A helical minibinder against a pteridine pyrophosphokinase

A protein surface that mixes small hydrophobic side chains with carboxylates, hydroxyls and exposed backbone poses a double problem: a partner must cover the nonpolar patches while compensating the polar groups for the water they lose. The site considered here, formed by helices and adjoining loops of the gammaproteobacterial enzyme 2-amino-4-hydroxy-6-hydroxymethyldihydropteridine pyrophosphokinase, is such a surface. The binder has 68 residues and meets it mainly through its third helix.

Target sequence: MTRCYIGLGSNLADPAGQLRSALDAMAEIAHTQLVESSPFYTSAPVGPGEQPDYVNAVAALDTDLSPEALLDALQSIENVHGRERTVRWGARTLDLDVLLFGNQTLETDRLSVPHPRIPERNFVLVPLADVAPDLVMPDGTPLRALLDQCPANRLHRL

Starting binder: QHYYSLENMVRFRDESRPKAPPGEFERAFEKFLARLKAAKSEESINNAFRIFMVSVLTAIRAAEEAAQ

Structure prediction before any mutation:
Amino acid sequence: MTRCYIGLGSNLADPAGQLRSALDAMAEIAHTQLVESSPFYTSAPVGPGEQPDYVNAVAALDTDLSPEALLDALQSIENVHGRERTVRWGARTLDLDVLLFGNQTLETDRLSVPHPRIPERNFVLVPLADVAPDLVMPDGTPLRALLDQCPANRLHRL
Amino acid sequence: QHYYSLENMVRFRDESRPKAPPGEFERAFEKFLARLKAAKSEESINNAFRIFMVSVLTAIRAAEEAAQ
Repeated sequence: MTRCYIGLGSNLADPAGQLRSALDAMAEIAHTQLVESSPFYTSAPVGPGEQPDYVNAVAALDTDLSPEALLDALQSIENVHGRERTVRWGARTLDLDVLLFGNQTLETDRLSVPHPRIPERNFVLVPLADVAPDLVMPDGTPLRALLDQCPANRLHRL
Repeated sequence: QHYYSLENMVRFRDESRPKAPPGEFERAFEKFLARLKAAKSEESINNAFRIFMVSVLTAIRAAEEAAQ
């Protein structure tokens, strides 16, 4: 089995519920085991207005699927969650991203691994460190170095 | 919410059951019935359907890849 890490995000009306539902679905992906999931994180709203908060988490999976078959499985989970089309301003669908797939570096039409936005997003780096504190990126960069360099955004553990 | 109409459920079954590896559709369906029996809200019912569909679709995809 190959260890992989999945980024989860949602800003639907019950984003924490969407993430819990997505994790339950990940546990049922064929030839795959949900090993661990991070706490859920959100950012505080900026200013006095109401904005949908994004809720983020990271899941650790062990899989015998290829990266493409895993991506197809994750897209199936998004599709079965993405049929809620809200007219409410700012609502978004469930987002599932392949962050890492073992120590592989992959660049295909459908998939970039490691995910190119990992170094820029504390809402990815923080929950990734929860499930993989000693992680070293395929290029040899320790996760802790990425955390130290990442801009500190307000992030609230739920 | 009208995410899981009877028509959509029948279409999913008819399209997916013949493609599923032997016994995998039935295994997923048994788990689905157990989740549905335990469900206390519309959202938990919807979640049971989502999990059922994902388990069947990913089993089909994995079998197709193994056949290559």

All structures and outcomes come from computational prediction, and none has been confirmed by experiment. Each mutation is made in the binder, on the best design so far, called the incumbent, and the mutant is judged against that design.

N47Q increases predicted affinity. Asn47, on the binder's third helix, rests against target Ser21 and hydrogen-bonds to it. Gln47 preserves these interactions and adds a hydrogen bond to the serine's backbone, although binder Ile51 and Val54 lose contact with target Ala25. The extra methylene probably lets the same amide reach a better position. The mutant becomes the incumbent.

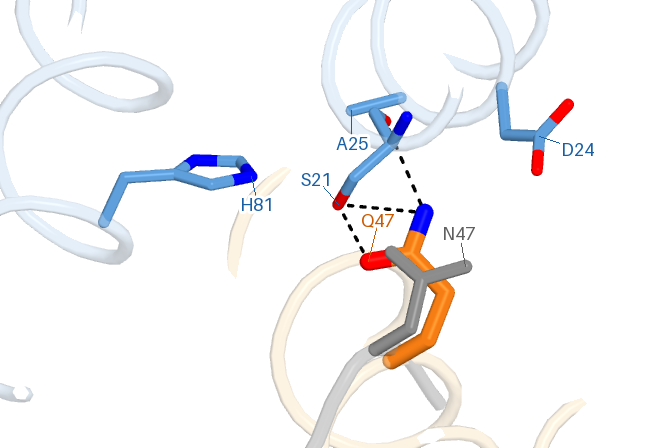
N47Q beside target Ser21, Asp24, Ala25 and His81, with the old side chain in gray, the new one in orange and target residues in blue. The close-ups each come from a single predicted structure, whose polar contacts are dashed; the text follows the consensus of the predictions, so the two can differ.

Y4W underperforms in silico by a wide margin. Neither tyrosine nor tryptophan holds a steady target contact at this loop position near the binder's amino terminus. Elsewhere the mutant gains contacts, between binder His2 and target Asn79 and Val80, and between binder Arg35 and target Glu28. These changes do not explain the loss, and Tyr4 stays.

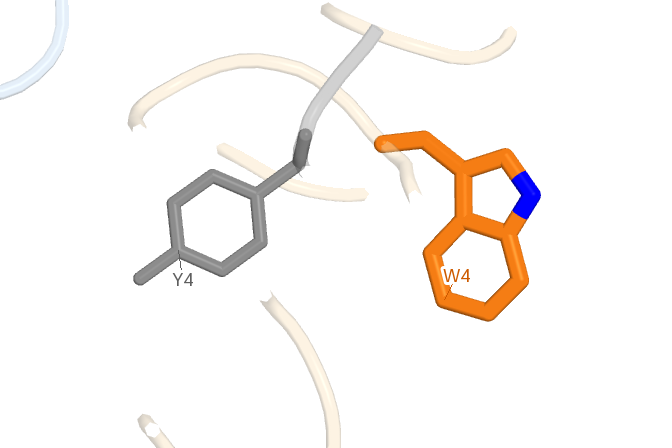
Y4W, with no target residue near enough to be drawn.

I45V leaves computed binding about the same. Position 45 belongs to the third helix, but neither side chain engages the target, so the missing carbon presumably matters little. Ile45 is retained.

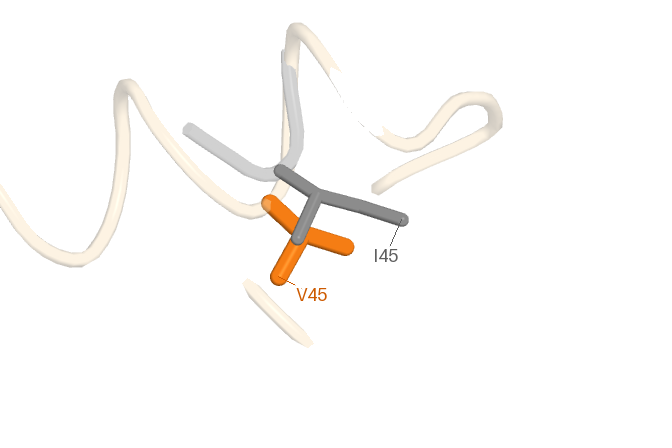
I45V, with no target residue within drawing range.

With E65D, computed binding goes down sharply. Glu65, near the end of the third helix, hydrogen-bonds to target Ser66. Aspartate still makes that bond and also touches target Ala69. A shorter carboxylate may reach the serine only at some cost in geometry, but the contacts alone do not account for so large a drop. The mutation is discarded.

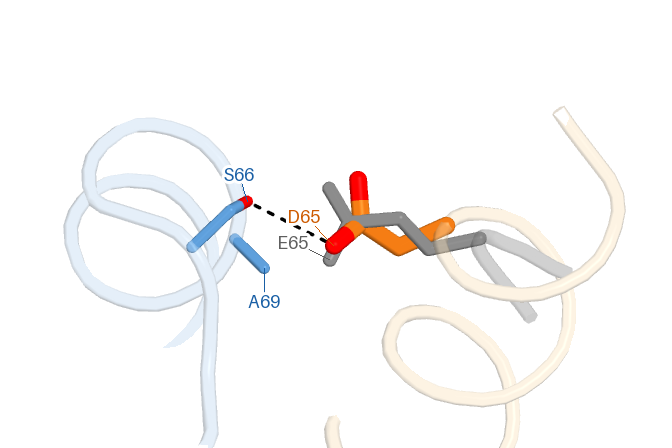
E65D next to target Ser66 and Ala69.

V54R is predicted to bind far worse. Val54 sits midway along the third helix, against target Ile77, and with arginine there the binder can no longer be placed reliably on the target. A long, charged side chain is probably too bulky, and too costly to strip of water, for this nonpolar contact. Valine remains.

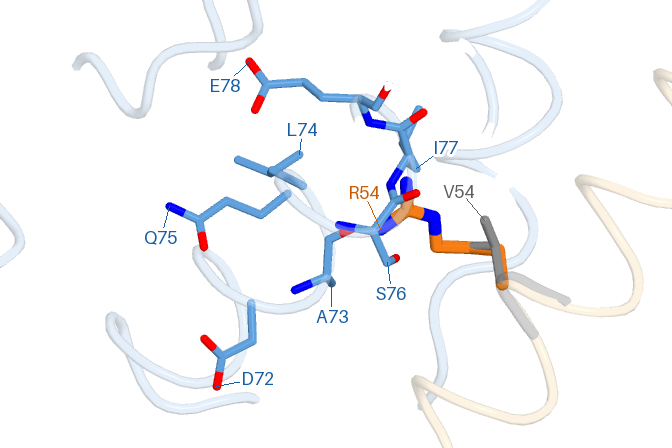
V54R laid onto the earlier design's pose, with the target stretch from Asp72 to Glu78.

K31M brings a large decrease in predicted affinity. Lys31 reaches from the binder's second helix to form a salt bridge with target Glu28. Methionine has a similar shape but no charge, and the mutant has no well-defined binding mode. The ion pair thus appears important, even though binder Arg35 pairs with the same glutamate. The incumbent keeps its lysine.

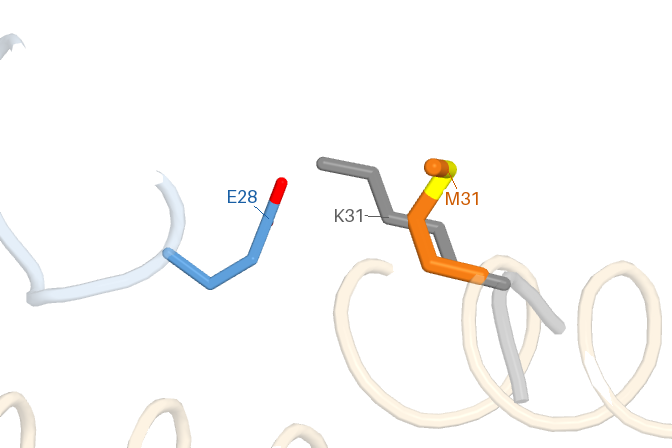
K31M and target Glu28.

T58M also underperforms heavily in silico and is set aside. Thr58, on the third helix, nestles against target Ile29 and Ala73 and hydrogen-bonds to the backbone of Ala30. With methionine, the arrangement of the complex becomes uncertain. Either the lost hydroxyl or the added length could be responsible, since this mutation changes both.

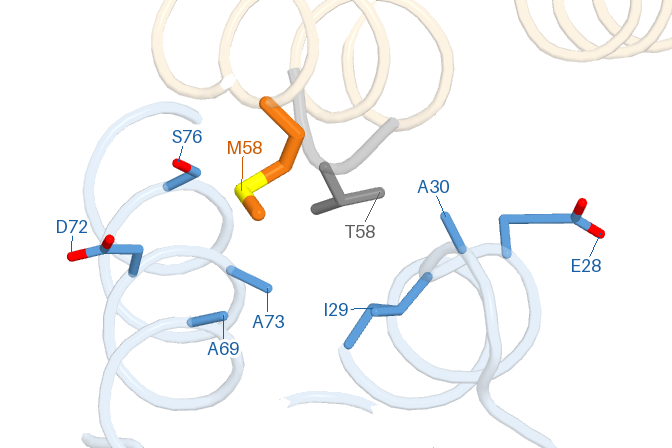
T58M among target Glu28, Ile29, Ala30, Ala69, Asp72, Ala73 and Ser76.

E65Q sends computed binding steeply down. Glutamine matches the length of glutamate and could in principle preserve the hydrogen bond to target Ser66, yet the mutant finds no dependable position on the target. Taken with the aspartate result, this suggests that position 65 needs charge and reach together. Glu65 stays.

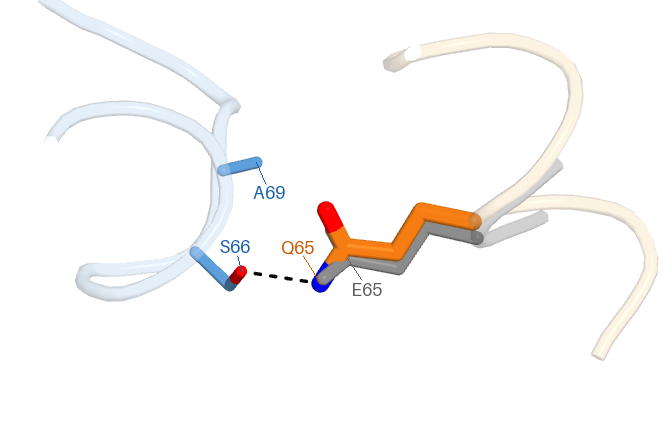
E65Q with target Ser66 and Ala69.

S55A outperforms the incumbent in silico. Ser55, on the third helix, only grazes target Glu28, and alanine brushes both Glu28 and Ala30. So small a change in contacts explains little. Alanine favors helices more than serine does and has no hydroxyl to desolvate at the interface, and either property may help. The mutation is carried forward with N47Q.

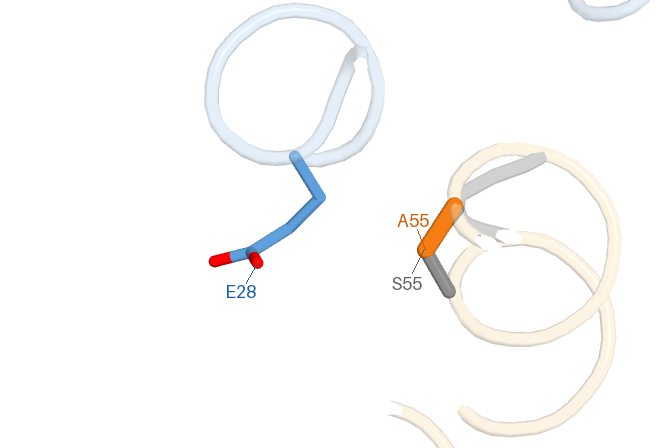
S55A beside target Glu28.

I45V, now made on the N47Q+S55A incumbent, again leaves predicted affinity essentially unchanged. The position still has no lasting contact with the target, whichever residue occupies it, and the mutation is not adopted.

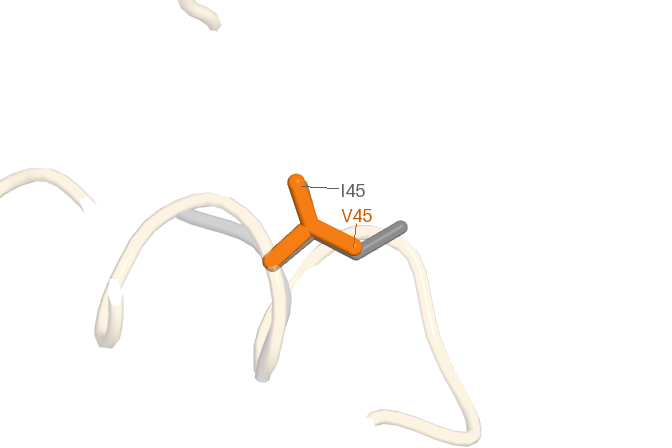
I45V in the N47Q+S55A background, with no target residue close enough to show.

R50M is predicted to bind much worse. Arg50, on the third helix, lies against target Val80 and His81 and hydrogen-bonds to the Val80 backbone. Methionine keeps only the packing against Val80. Binder Tyr4 also loses a hydrogen bond that it makes to that backbone in the incumbent, and binder Gln47 trades its packing and backbone bond at target Ser21 for a bond to Asp24. The guanidinium group seems to organize a local polar network that a thioether cannot support, and Arg50 is kept.

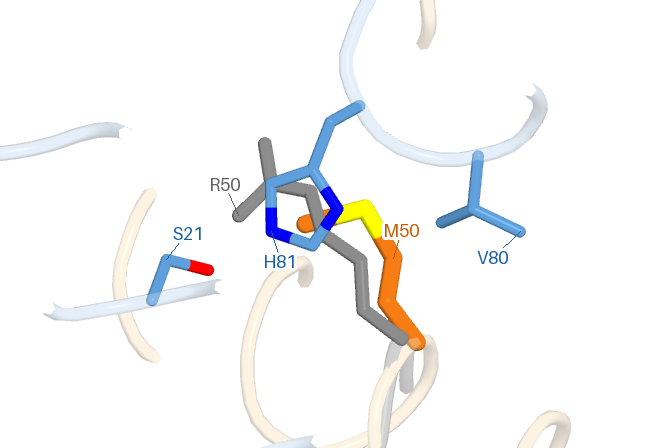
R50M near target Ser21, Val80 and His81.

With L57T, predicted affinity decreases greatly. Leu57, on the third helix, makes only glancing contact with target Ser76, as does threonine, so the contacts offer no explanation. Threonine is smaller, more polar and, being branched at the beta carbon, less suited to a helix. The incumbent stands.

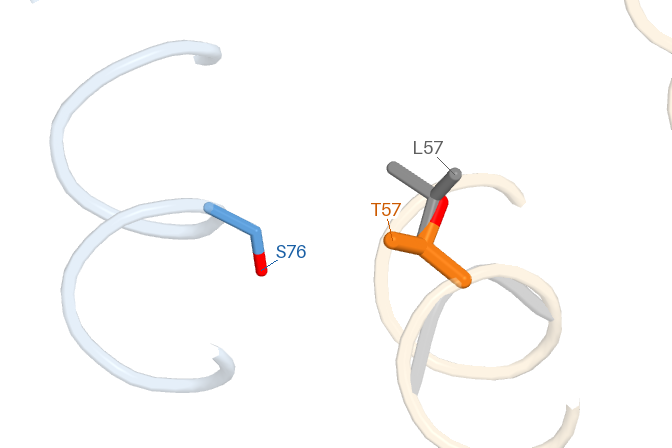
L57T beside target Ser76.

L57N likewise underperforms severely in silico. Asparagine retains the same light touch on target Ser76, and since it has no beta branch, branching cannot be the common cause. Both replacements are more polar than leucine and poorer helix formers, which suggests that Leu57 supports the shape of the binding helix. Leucine remains in place.

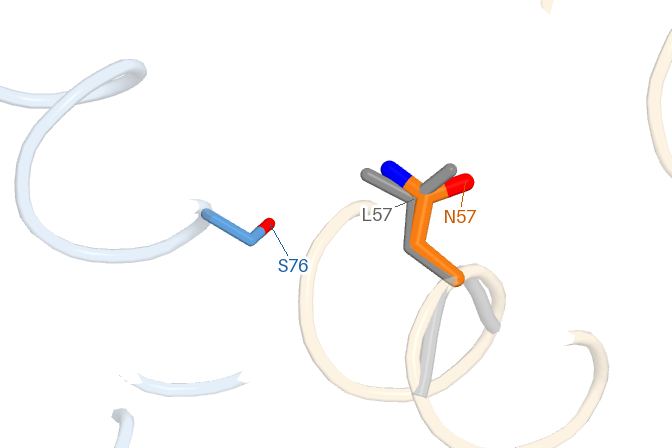
L57N beside target Ser76.

With T58S, computed binding goes up. Serine keeps the hydrogen bond to the backbone of target Ala30 and the contact with Ile29, while giving up the contact with Ala73. Binder Ile51 regains its packing against target Ala25, and binder Arg61 comes near target Arg110, a potentially repulsive pairing that does not cancel the gain. Removing the methyl group may let the helix settle more comfortably while the hydroxyl stays anchored. The incumbent is now N47Q+S55A+T58S.

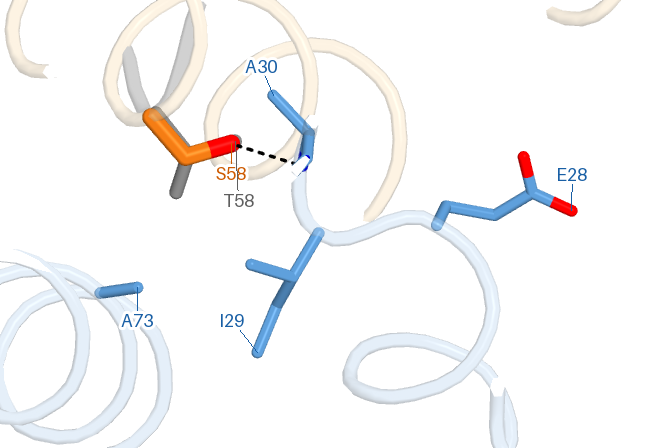
T58S with target Glu28, Ile29, Ala30 and Ala73.

R17E is predicted to bind worse. Position 17 lies on the binder's first helix, where neither residue has a persistent target contact, but the mutant loses the hydrogen bond from binder Tyr4 to the backbone of target Val80. The charge reversal might weaken long-range attraction to the site's acidic groups or disturb the binder's own fold. Any such effect would be indirect, and Arg17 is retained.

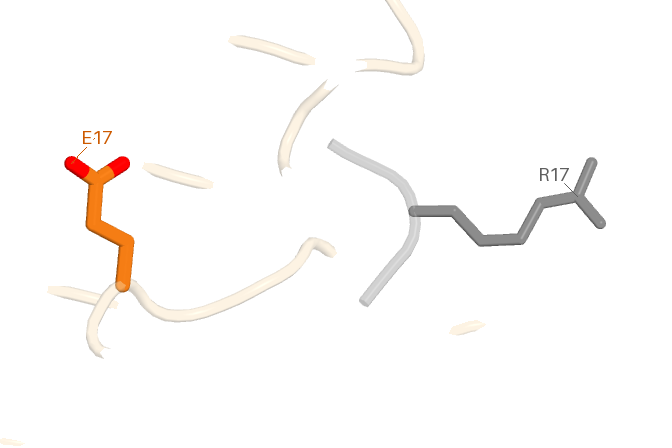
R17E with the old binder laid onto the new pose, and no target residue near enough to appear.

S58A causes a steep fall in predicted affinity. Alanine lacks the hydroxyl with which Ser58 can bond to the backbone of target Ala30, and the mutant's placement on the target becomes unreliable. Small size alone is evidently not enough. The results for threonine, methionine, serine and alanine all fit a need for a hydroxyl on a compact side chain, and serine stays.

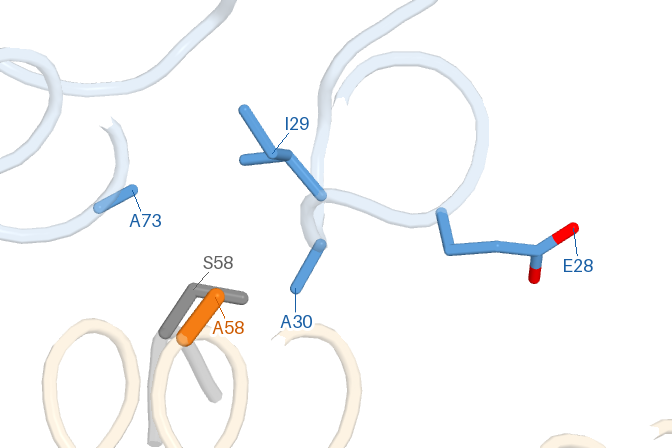
S58A with target Glu28, Ile29, Ala30 and Ala73.

H2Q makes no appreciable difference to computed binding. In the binder's amino-terminal loop, histidine skims target Arg85, whereas glutamine skims Val80 and Gly82. One marginal interaction appears to substitute for another, and the incumbent is unchanged.

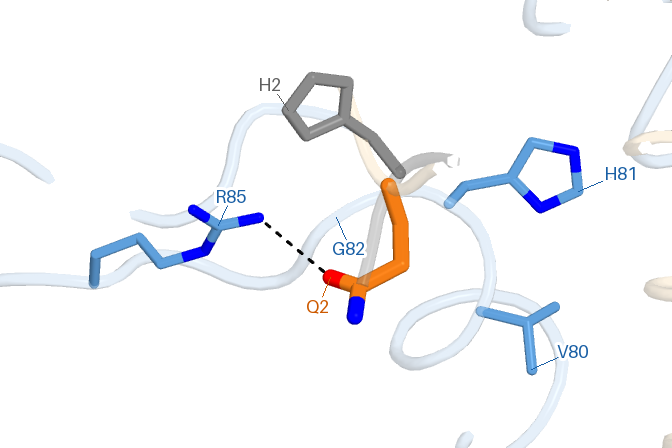
H2Q near target Val80, His81, Gly82 and Arg85.

P18K performs on a par with the incumbent in silico. Neither proline nor lysine at this first-helix position engages the target, which may be why such a marked chemical change is tolerated. It is not carried forward.

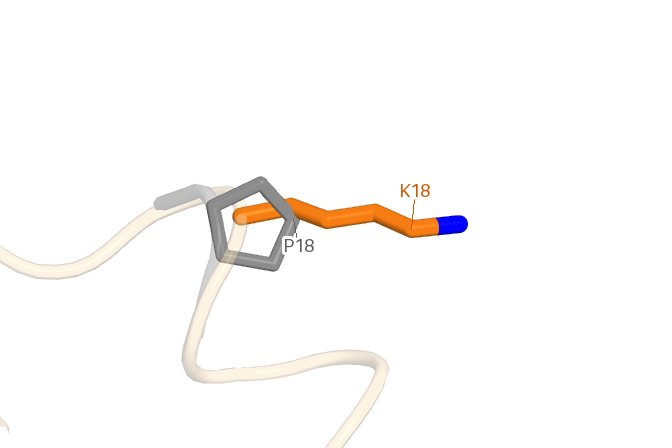
P18K, with no target residue close enough to be drawn.

The best design overall is N47Q+S55A+T58S. It is predicted to bind far better than the starting binder, and its interface is modelled with confidence. Each of its mutations lies on the third helix and adds or removes just one heavy atom.

Final binder: QHYYSLENMVRFRDESRPKAPPGEFERAFEKFLARLKAAKSEESINQAFRIFMVAVLSAIRAAEEAAQ

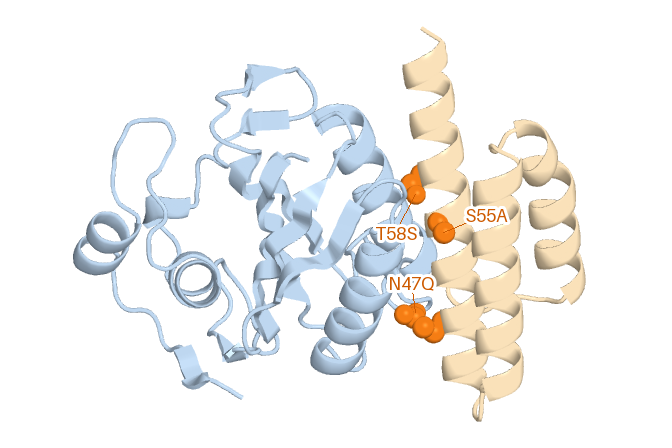
The whole final complex, with the target in pale blue, the binder in pale orange and the side chains that differ from the start as orange spheres.

Against this target, the predictions favor a helix with a nonpolar middle and closely fitted polar anchors. In the middle, binder Ile51 covers target Asp24, Ala25 and Glu28, binder Met53 meets target Val80, and binder Val54 meets target Ile77. Alanine is preferred to serine at position 55, where it ends up against target Glu28, and leucine is preferred to small polar residues at 57 despite its slight contact. The favored anchors are glutamine at 47 for target Ser21, arginine at 50 for the Val80 backbone, serine at 58 for the Ala30 backbone and glutamate at 65 for Ser66, backed by a positive charge at 31 for target Glu28. The final model also pairs binder Arg35 with target Glu28, binder Arg61 with target Asp72 and binder Glu24 with target His31, though no mutant tests those binder positions.

The predictions disfavor a long charged residue at binder position 54, loss of the hydroxyl at 58, a shortened or neutral side chain at 65, and methionine in place of the basic residues at 31 and 50. Away from the main helix they also disfavor tryptophan at 4 and glutamate at 17, while the substitutions tried at 2, 18 and 45 bring neither gain nor loss.